Changing an antibody Fv against 4-carboxymuconolactone decarboxylase

The target, 4-carboxymuconolactone decarboxylase from Pseudomonadota: MSDKVNPVDQAIADALRVYDVVPQFSRLRQDVLMGDVWQQPELSPRVRSMVTCTVLAVLGKIEDLGAHLRKAEENGVTVEELRGMIVQIAFYAGWPTGLGFARAALPFLEKDAAQN

The starting Fv: VH: DVQLQESGPSLVKPSQTLSLTCSVTGDVRRIYAVSWIRKFPGNRLEYMGYVNLRDIKKYNPSLKSRISITRDTSKNQYYLDLNSVTTEDTATYYCANFSLEYWGQGTLVTVSA VL: DIVLTQSPATLSVTPGNSVSLSCRASQSVYLDLHWYQQKSHESPRLLIKYISIRASGIPSRFSGSGSGTDFTLSINSVETEDFGMYFCQQSYNFPATFGGGTKLEIK

A model of the two together, with the target as the first chain:
């Protein structure tokens, strides 16, 4: 575990360095993003995760996307929904964007396929 | 600097409502939300819930309809009400900011007949 | 709810020696893992936020590490004022949850 570095782990490590040197950024993340925006009733956490993952995929933020795919699974986004999102994104945002999303989602998609 | 201070009764009878006040002083602009936490005998900590300045309120599902957290921002005070208490609600009650960085001193509340 | 399991429950140490305290989460909490110290009759004191960032005023002998589900608080050269309870806490999912604590006591 400590001998391996992947892009998601590196993005987390960099985020920690940012929060150390820009403390207002971490306070706003906690108080506003997590304590207010994610708690609003208009969209469930599941739907908010689907929106967030789509935005990150379209903007090419692949390292951040990986972390949010894990959160999406925890919030109840299913593998079948991820498959549908891949196709939807590909046709509205371009094939390379859909493929980028799919690559980030492979750990979830392949785990499900192996279990079935 | 910001300070939080709990106040309220130290003894409550079973089936009654436990009511506590958190008073915030000092640089109150740093407090976007107030959380309530309790520590049971035996060192178990439980997050109870919070209220923020936009009246977003979230409560631990373990407390369901027994808990209400409210605020009076003009007084910089936040309130905890816990109804239908039992002896299992005996604990030290703390208020804190949302990120749990600033804590009050805590107040022990005993629920006893 | 995310369960945080701390070990050991009690850790006896001679001042001057170093120790490590463990916190394991039932699921990933990403970077949202924090450490607190609580001495008898005091409120919790934030030591480490976001895995490894020392809170203001915390001595450099305290450090945090870990990722995902496994986290460690390290205290280099324990001092007599360090004895007390230590808790981990996650803020990844509501409700926030705390570990059961590790008591650090003089050997």
């Amino acid at each position: 575990m400590s001998d391996k570095v992947n892009p998601v782990d590196q993005a987390i490590a960099d985020a920690l360095r940012v929060y150390d040197v820009v403390p207002q950024f971490s306070r706003l993340r906690q108080d506003v993003l997590m304590g207010d925006v994610w708690q609003q009733p208009e969209l469930s956490p599941r739907v908010r995760s689907m929106v967030t993952c789509t935005v990150l995929a379209v903007l090419g933020k692949i390292e951040d996307l990986g972390a949010h795919l894990r959160k999406a699974e925890e919030n109840g986004v299913t593998v079948e929904e991820l498959r549908g999102m891949i196709v939807q994104i590909a046709f509205y945002a371009g094939w390379p964007t859909g493929l980028g999303f799919a690559r980030a989602a492979l750990p979830f998609l392949e785990k499900d396929a192996a279990q079935n | 600097d910001v300070q939080l201070q709990e106040s309220g009764p130290s003894l409550v009878k079973p089936s009654q409502t436990l009511s506590l006040t958190c008073s915030v002083t000092g640089d109150v602009r740093r407090i976007y939300a107030v959380s309530w936490i309790r520590k049971f005998p035996g060192n178990r900590l439980e997050y109870m819930g919070y209220v923020n300045l936009r009246d977003i309120k979230k409560y631990n599902p373990s407390l369901k309809s027994r808990i209400s957290i409210t605020r009076d921002t003009s007084k910089n005070q936040y309130y905890l009400d816990l109804n239908s208490v039992t002896t299992e609600d005996t604990a030290t009650y703390y208020c804190a900011n949302f990120s749990l960085e600033y804590w009050g001193q805590g107040t022990l509340v005993t629920v006893s007949a | 709810d995310i369960v945080l399991t701390q070990s050991p429950a009690t850790l006896s140490v001679t001042p001057g020696n170093s120790v490590s305290l463990s916190c394991r989460a039932s699921q990933s909490v990403y970077l949202d893992l924090h450490w607190y110290q609580q001495k008898s009759h005091e409120s919790p004191r934030l030591l480490i936020k976001y895995i490894s960032i020392r809170a203001s005023g915390i001595p450099s002998r305290f450090s945090g590490s870990g990722s995902g589900t496994d986290f460690t608080l390290s205290i280099n050269s324990v001092e007599t004022e360090d004895f007390g309870m230590y808790f981990c806490q996650q803020s990844y999912n509501f409700p926030a949850t705390f570990g059961g604590g590790t008591k650090l006591e003089i050997k």

The site is mostly helical. The heavy chain meets the stretch from Q30 to Q39, which includes the acidic D31 and D36. The light chain covers a hydrophobic patch at I12, L16 and Y19, the polar S26, R29 and Q30, and a further surface at A67, K71 and E74. Antibody residues carry H: or L: and are numbered sequentially along each chain; target residues have no prefix. All structures and shifts in binding are computed, and none has been checked by experiment. Each mutant is built on the best design so far, the incumbent, and compared with it.

1. The H:I56L + L:Q27G mutant's predicted affinity rises above that of the starting design. In CDR-H2, H:I56 only grazes the target, whereas leucine, branching one carbon further out, settles against D36 and Q39. Glycine in CDR-L1 gives up the hydrogen bond from L:Q27 to E74. The closer fit may outweigh that loss, though the changes are not tested separately. Both are carried forward.

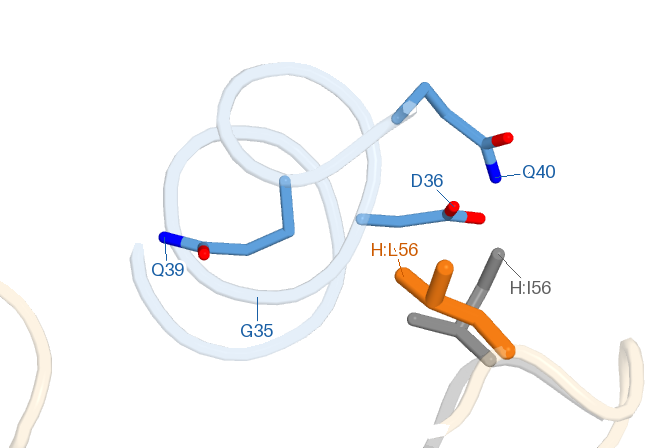
H:I56L beside G35, D36, Q39 and Q40, with the old side chain gray, the new one orange and target residues blue. Only one of the repeated predictions is pictured each time, with dashes for its possible hydrogen bonds; only those that persist from model to model count as bonds in the text.

2. With L:Y92W, the incumbent is predicted to be outperformed. The CDR-L3 tyrosine lies against K71 and makes a backbone hydrogen bond with it. Tryptophan keeps both interactions and extends over M34, A67 and H68, so the larger ring probably fills space that tyrosine leaves open. Nearby, L:Y30 gains a hydrogen bond to D64, and L:Y50 takes over from L:L31 against Y19. This mutant becomes the incumbent.

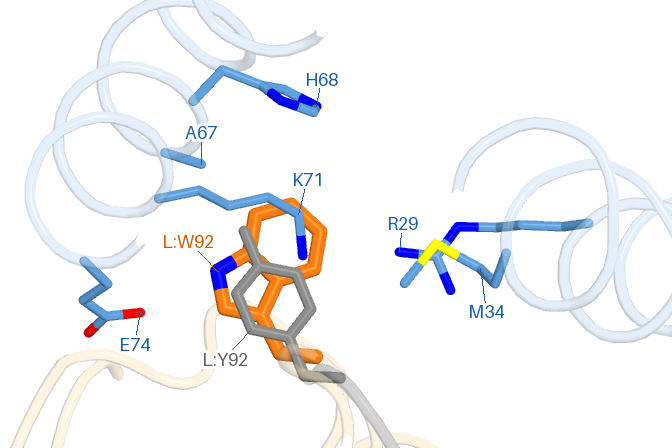
L:Y92W with M34, A67, H68 and K71.

3. For H:L56R + L:W92Y, predicted binding deteriorates sharply. The model cannot place this Fv reliably, so there are no new contacts to read. The mutant gives up both the tryptophan's broad footprint and the leucine that rests on D36 and Q39. Since earlier designs dock with L:Y92, I suspect the long, charged arginine contributes, despite the acidic D36 nearby.

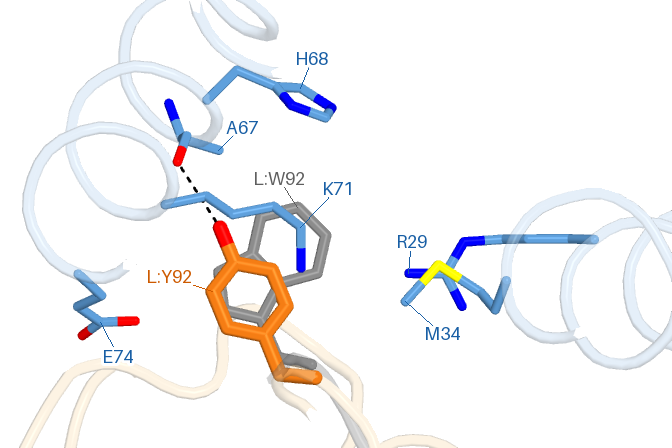
L:W92Y among M34, A67, H68, K71 and E74.

4. Introduced into the incumbent, L:D32G produces a large loss in predicted binding. This CDR-L1 aspartate forms a salt bridge with R29, and with glycine in its place no dependable binding mode emerges. As this is a single change, the position clearly matters to the model. The charge pair probably anchors the light chain, although glycine may also loosen the loop.

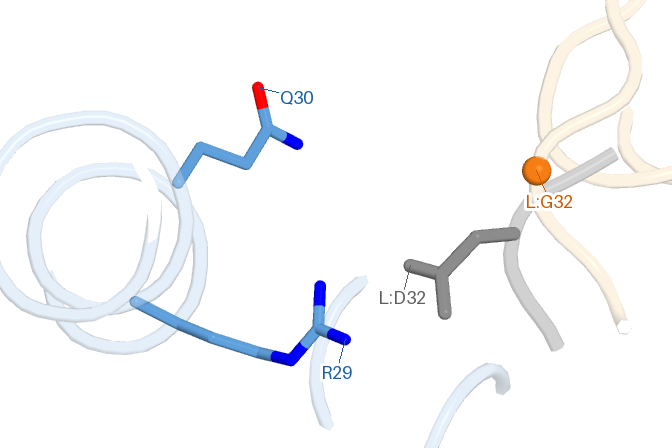
L:D32G next to R29 and Q30.

5. Computed binding by H:F98L + L:L31F resembles the incumbent's. L:F31 keeps the leucine's contacts with I12 and L16 and adds A15, Y19 and R29. In CDR-H3, however, H:F98 lies across Q30, M34 and G35, and the smaller leucine trades these for D31. A gain on one chain may cancel a loss on the other, or both may be neutral. Neither change is retained.

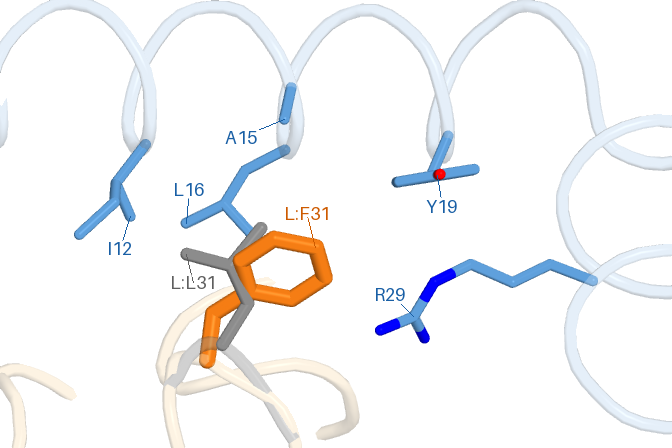
L:L31F with I12, A15, L16, Y19 and R29.

6. H:L56Y + L:S28E is one to drop, with much weaker predicted binding. The tyrosine leaves D36 for Q39, Q40 and P41, and hydrogen-bonds to the Q39 backbone. In CDR-L1, glutamate still touches R70 but loses the serine's hydrogen bond, and no salt bridge replaces it. Either change could be responsible; an opposite charge nearby does not guarantee a well-formed ion pair.

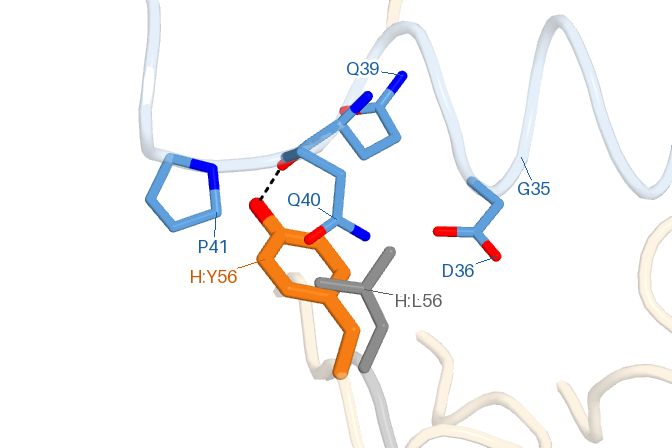
H:L56Y alongside D36, Q39, Q40 and P41.

7. The affinity of H:Y32S + L:Y30W probably stays level with the incumbent's. In CDR-H1, serine preserves the tyrosine's contact with D31 and adds a hydrogen bond. L:W30 remains on A67 and reaches V8 and I12, but forfeits the bond to D64. Added hydrophobic contact may roughly offset that polar loss. The incumbent stands.

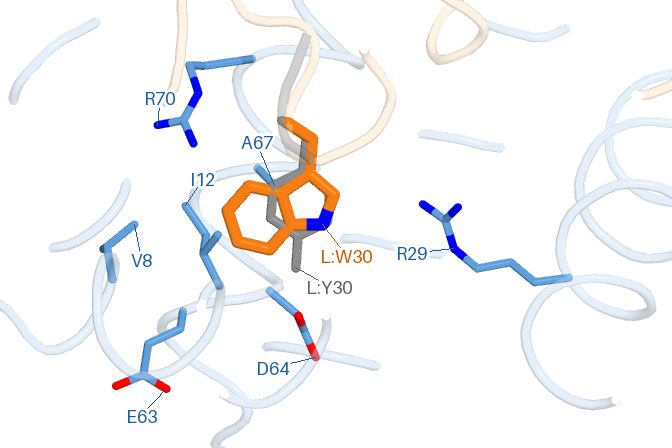
L:Y30W near V8, I12, D64 and A67.

8. If L:S28G + L:Y30I + L:S52R goes ahead, the incumbent is expected to remain the better binder. Glycine lets go of R70, and isoleucine keeps A67 but cannot hydrogen-bond to D64. In CDR-L2, arginine leans on L16, which the serine hardly reaches, but finds no charged partner. L:L31 also slips off I12, and L:W92 off H68, suggesting a generally looser light-chain fit.

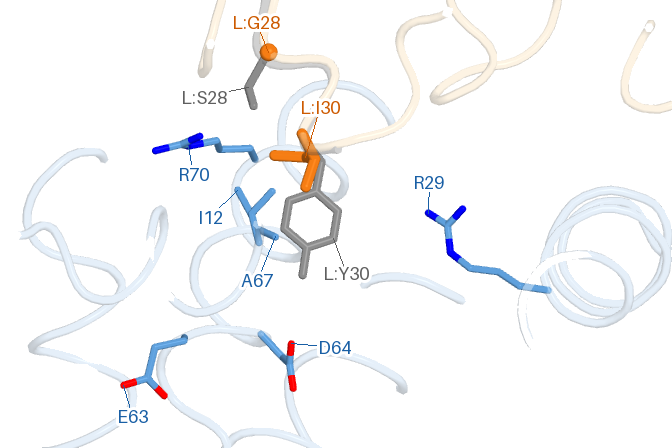
L:Y30I and L:S28G with I12, D64, A67 and R70.

9. For H:R30W, predicted binding is essentially unchanged. The CDR-H1 arginine sits close to the target's R27, so replacing it removes a like-charge pairing, but the tryptophan merely brushes D31. This position seems too peripheral for the repulsion or the ring to count for much. The arginine stays.

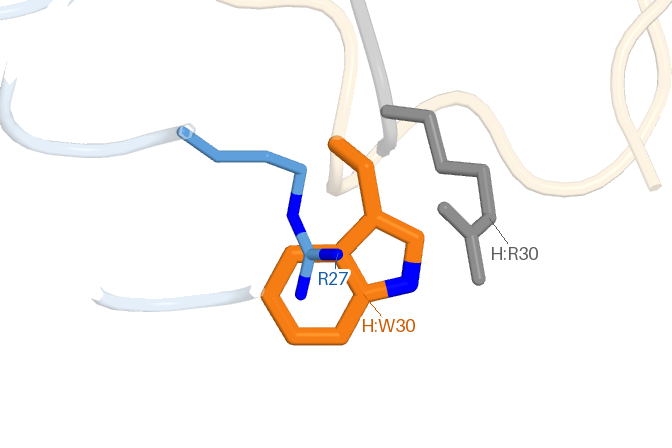
H:R30W near the target's R27.

10. Introducing H:Y32R + L:W92Y + L:N93D lowers predicted binding. H:R32 touches D31 as the tyrosine does, without forming a salt bridge. L:Y92 only skims the surface that tryptophan covers, and L:D93 loses the asparagine's hydrogen bonds to K71 and E74, perhaps repelled by the glutamate. Undoing the favorable change from mutant 2 is a likely contributor, though the other two may share the cost.

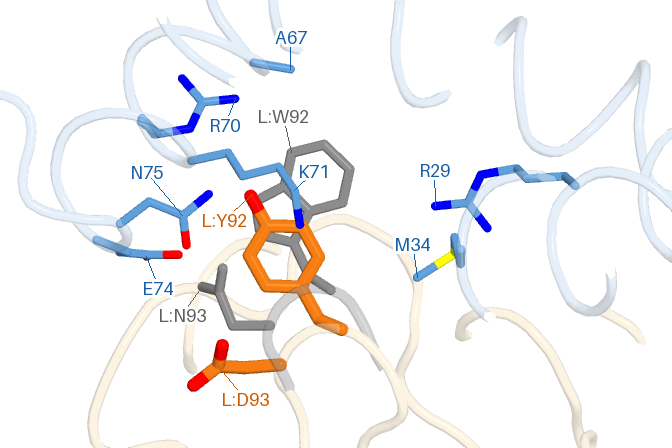
L:W92Y and L:N93D with M34, A67, K71 and E74.

11. Modelled binding by L:N93L is on a par with the incumbent's. Leucine replaces the asparagine's hydrogen bonds to K71 and E74 with packing against the same residues, presumably along their aliphatic stems. Those bonds therefore look replaceable, perhaps because water competes for them. With nothing gained, asparagine is kept.

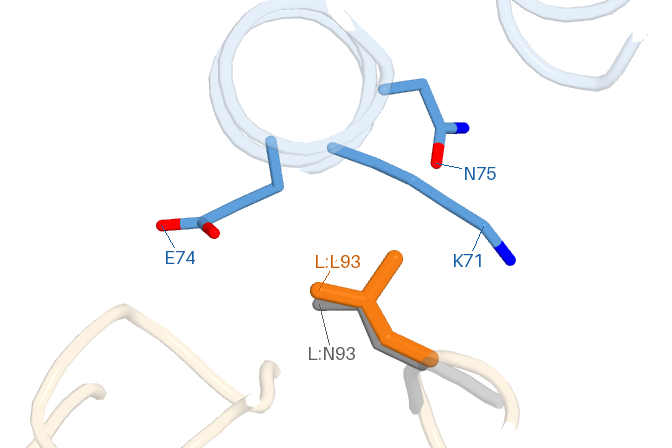
L:N93L beside K71, E74 and N75.

12. H:Y50F + L:Y50I is set aside, as it is predicted to bind less well. Without its hydroxyl, H:F50 loses the hydrogen bond to the G35 backbone and contacts Q39 instead. L:Y50 spans Y19, S26 and Q30 and hydrogen-bonds to Q30, whereas isoleucine scarcely reaches them. H:L56 also leaves D36, and H:F98 leaves Q30. Both chains lose contacts, so the cost cannot be assigned to one.

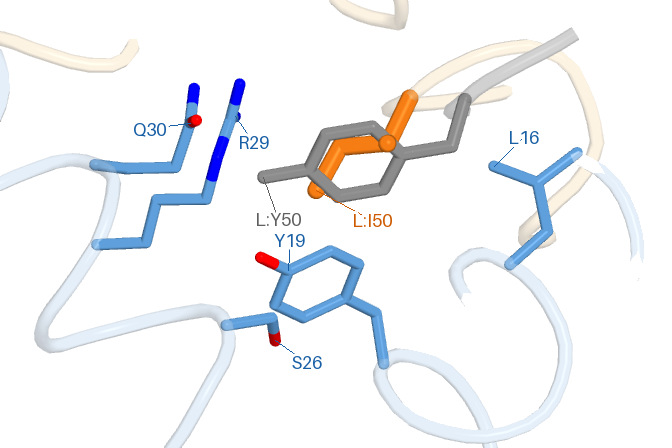
L:Y50I with L16, Y19, S26 and Q30.

13. The affinity of H:F98P + L:Y50W probably sinks far below the incumbent's. Proline exchanges the phenylalanine's hold on Q30, M34 and G35 for contact with D31, and may also distort CDR-H3. Despite its size, L:W50 retains only Y19, and L:I53 comes away from that residue. Both changes withdraw a ring from Q30, which may explain the size of the drop.

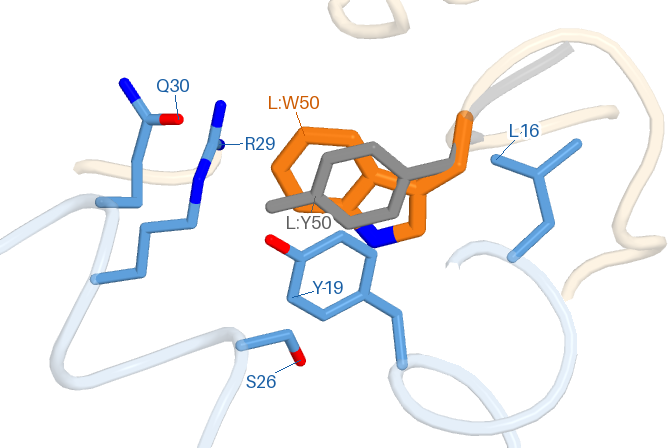
L:Y50W among Y19, S26, R29 and Q30.

14. With H:N52I, the incumbent is predicted to be much the better binder. In the incumbent this CDR-H2 asparagine makes only glancing contact with G35 and D36. Isoleucine presses against D36, while H:R54 loses its packing there. A branched hydrocarbon beside the carboxylate may hinder its solvation and crowd the arginine. Even a lightly engaged residue can be costly to replace.

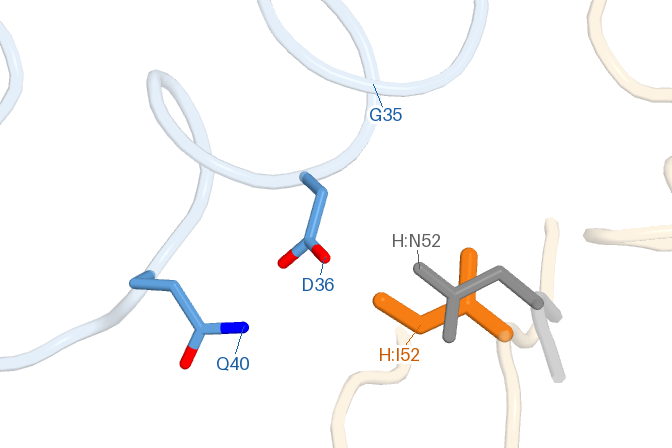
H:N52I next to G35, D36 and Q40.

15. For H:Y32N + H:L56F + L:Y50F, computed binding deteriorates. H:N32 adds a hydrogen bond to D31, and H:N52 and H:K58 gain bonds to D36 and Q39. Against that, L:F50 keeps only its packing with Q30, and H:F56 moves off D36 toward Q40, as tyrosine does in mutant 6. That recurrence suggests a ring is a poor fit at H:56, although neither mutant isolates it.

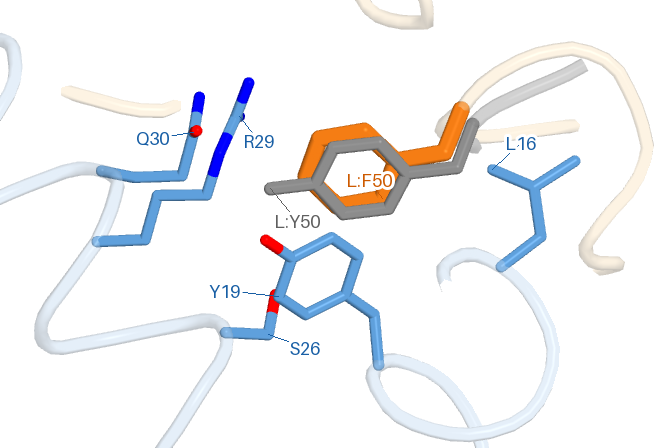
L:Y50F with Y19, S26 and Q30.

16. Introduced into the incumbent, H:S99A + L:Y50T produces no net change in predicted binding. Alanine weakens the CDR-H3 serine's contact with Q30, and threonine abandons the tyrosine's contacts, just grazing L16. L:L31 picks up Y19, but it does so in losing mutants too, so the contacts do not explain this tolerance. A ring at L:50 is apparently not essential. Neither change is carried forward.

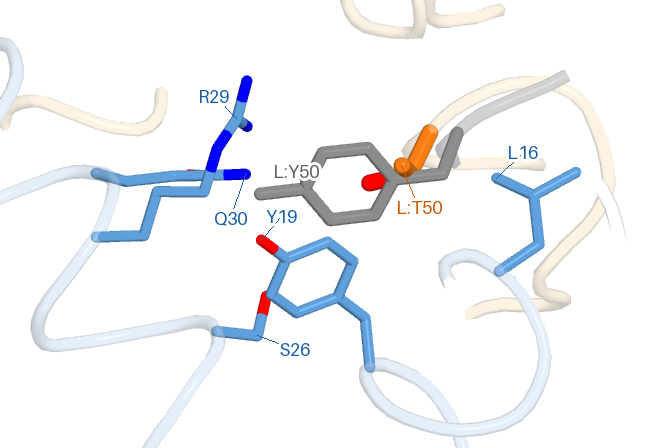
L:Y50T near L16, Y19, S26 and Q30.

17. Predicted binding by L:Y50F + L:I51L surpasses the incumbent's. Phenylalanine stays against S26 and Q30, giving up Y19 and the hydrogen bond to Q30. L:L51 reaches L16, where the isoleucine has no lasting contact, while L:Y30 gains I12 and L:L31 gains Y19. Fuller coverage of the hydrophobic patch is a plausible cause. L:Y50F also appears in the weaker mutant 15, so its own contribution is uncertain. Both changes join the incumbent.

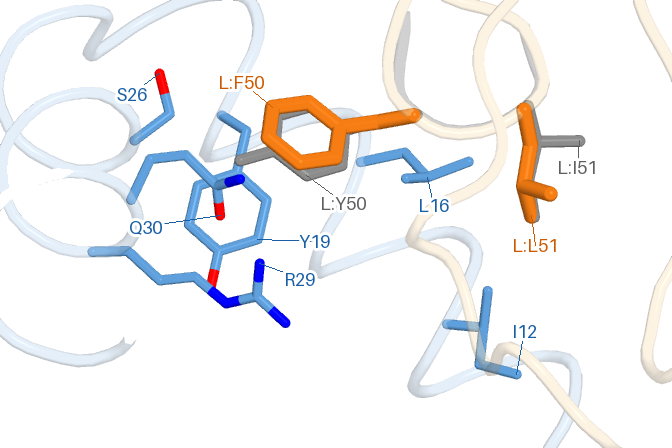
L:Y50F and L:I51L with I12, L16, Y19, S26 and Q30.

18. H:Y32K + L:I53L + L:S91D is a keeper, predicted to bind better. In CDR-L3, aspartate accepts a hydrogen bond from Q30, which the incumbent's serine hardly reaches. L:L53 holds L16 and D20 but releases Y19, while L:F50 spreads onto L16 and Y19. H:K32 rests against D31 with a complementary charge, though without a salt bridge. The new bond and the repacking may both help, and all three changes are kept.

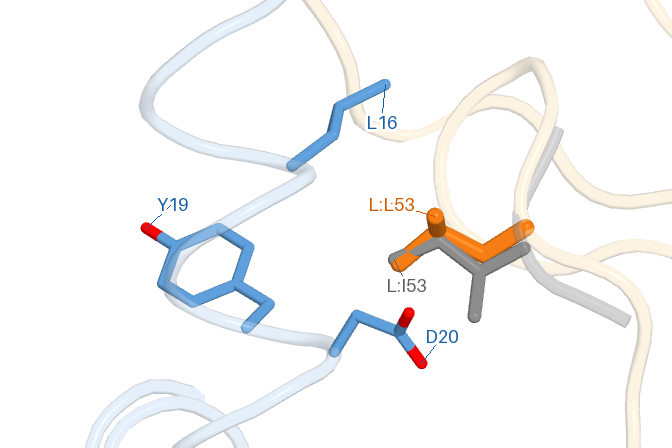
L:I53L beside L16, Y19 and D20.

Mutant 18 is the best design of the run and is predicted, with a confidently modelled interface, to bind far better than the start. It carries H:Y32K + H:I56L + L:Q27G + L:Y50F + L:I51L + L:I53L + L:S91D + L:Y92W.

Its sequence: VH: DVQLQESGPSLVKPSQTLSLTCSVTGDVRRIKAVSWIRKFPGNRLEYMGYVNLRDLKKYNPSLKSRISITRDTSKNQYYLDLNSVTTEDTATYYCANFSLEYWGQGTLVTVSA VL: DIVLTQSPATLSVTPGNSVSLSCRASGSVYLDLHWYQQKSHESPRLLIKFLSLRASGIPSRFSGSGSGTDFTLSINSVETEDFGMYFCQQDWNFPATFGGGTKLEIK

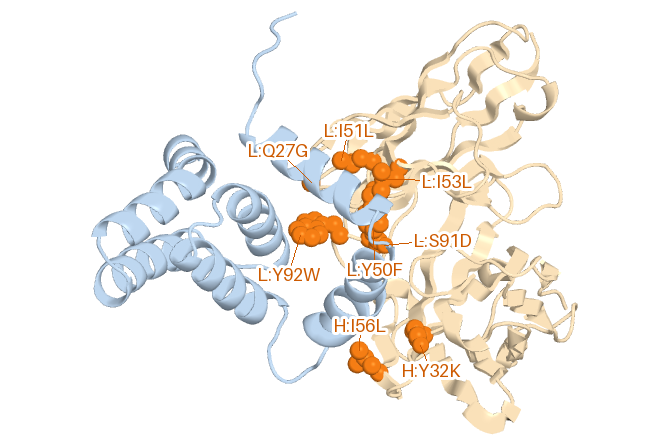
The whole final complex, with the target pale blue, the binder pale orange and the side chains that differ from the start as orange spheres.

What the predictions favor against this target is clearest at three positions tested alone: tryptophan at L:92 to cover M34, A67, H68 and K71, aspartate at L:32 to pair with R29, and the small, polar asparagine at H:52 beside D36. Avoid tyrosine, glycine and isoleucine, respectively, at these positions.

The remaining preferences rest on combined changes and retained contacts, so they are less certain. The predictions favor a hydrophobic cover over I12, L16 and Y19, made of L:Y30, L:F50 and leucines at L:31, L:51 and L:53. Q30 is met by H:F98 and a hydrogen-bond acceptor at L:91. Around G35, D36 and Q39, keep the hydroxyl of H:Y50, the salt bridge from H:R54 and leucine at H:56, and keep L:S28 for its bond to R70. Be wary of rings or arginine at H:56, proline at H:98, and charges added merely because an opposite charge is near. H:30 and L:93 tolerate the hydrophobic replacements tried, but offer no predicted gain.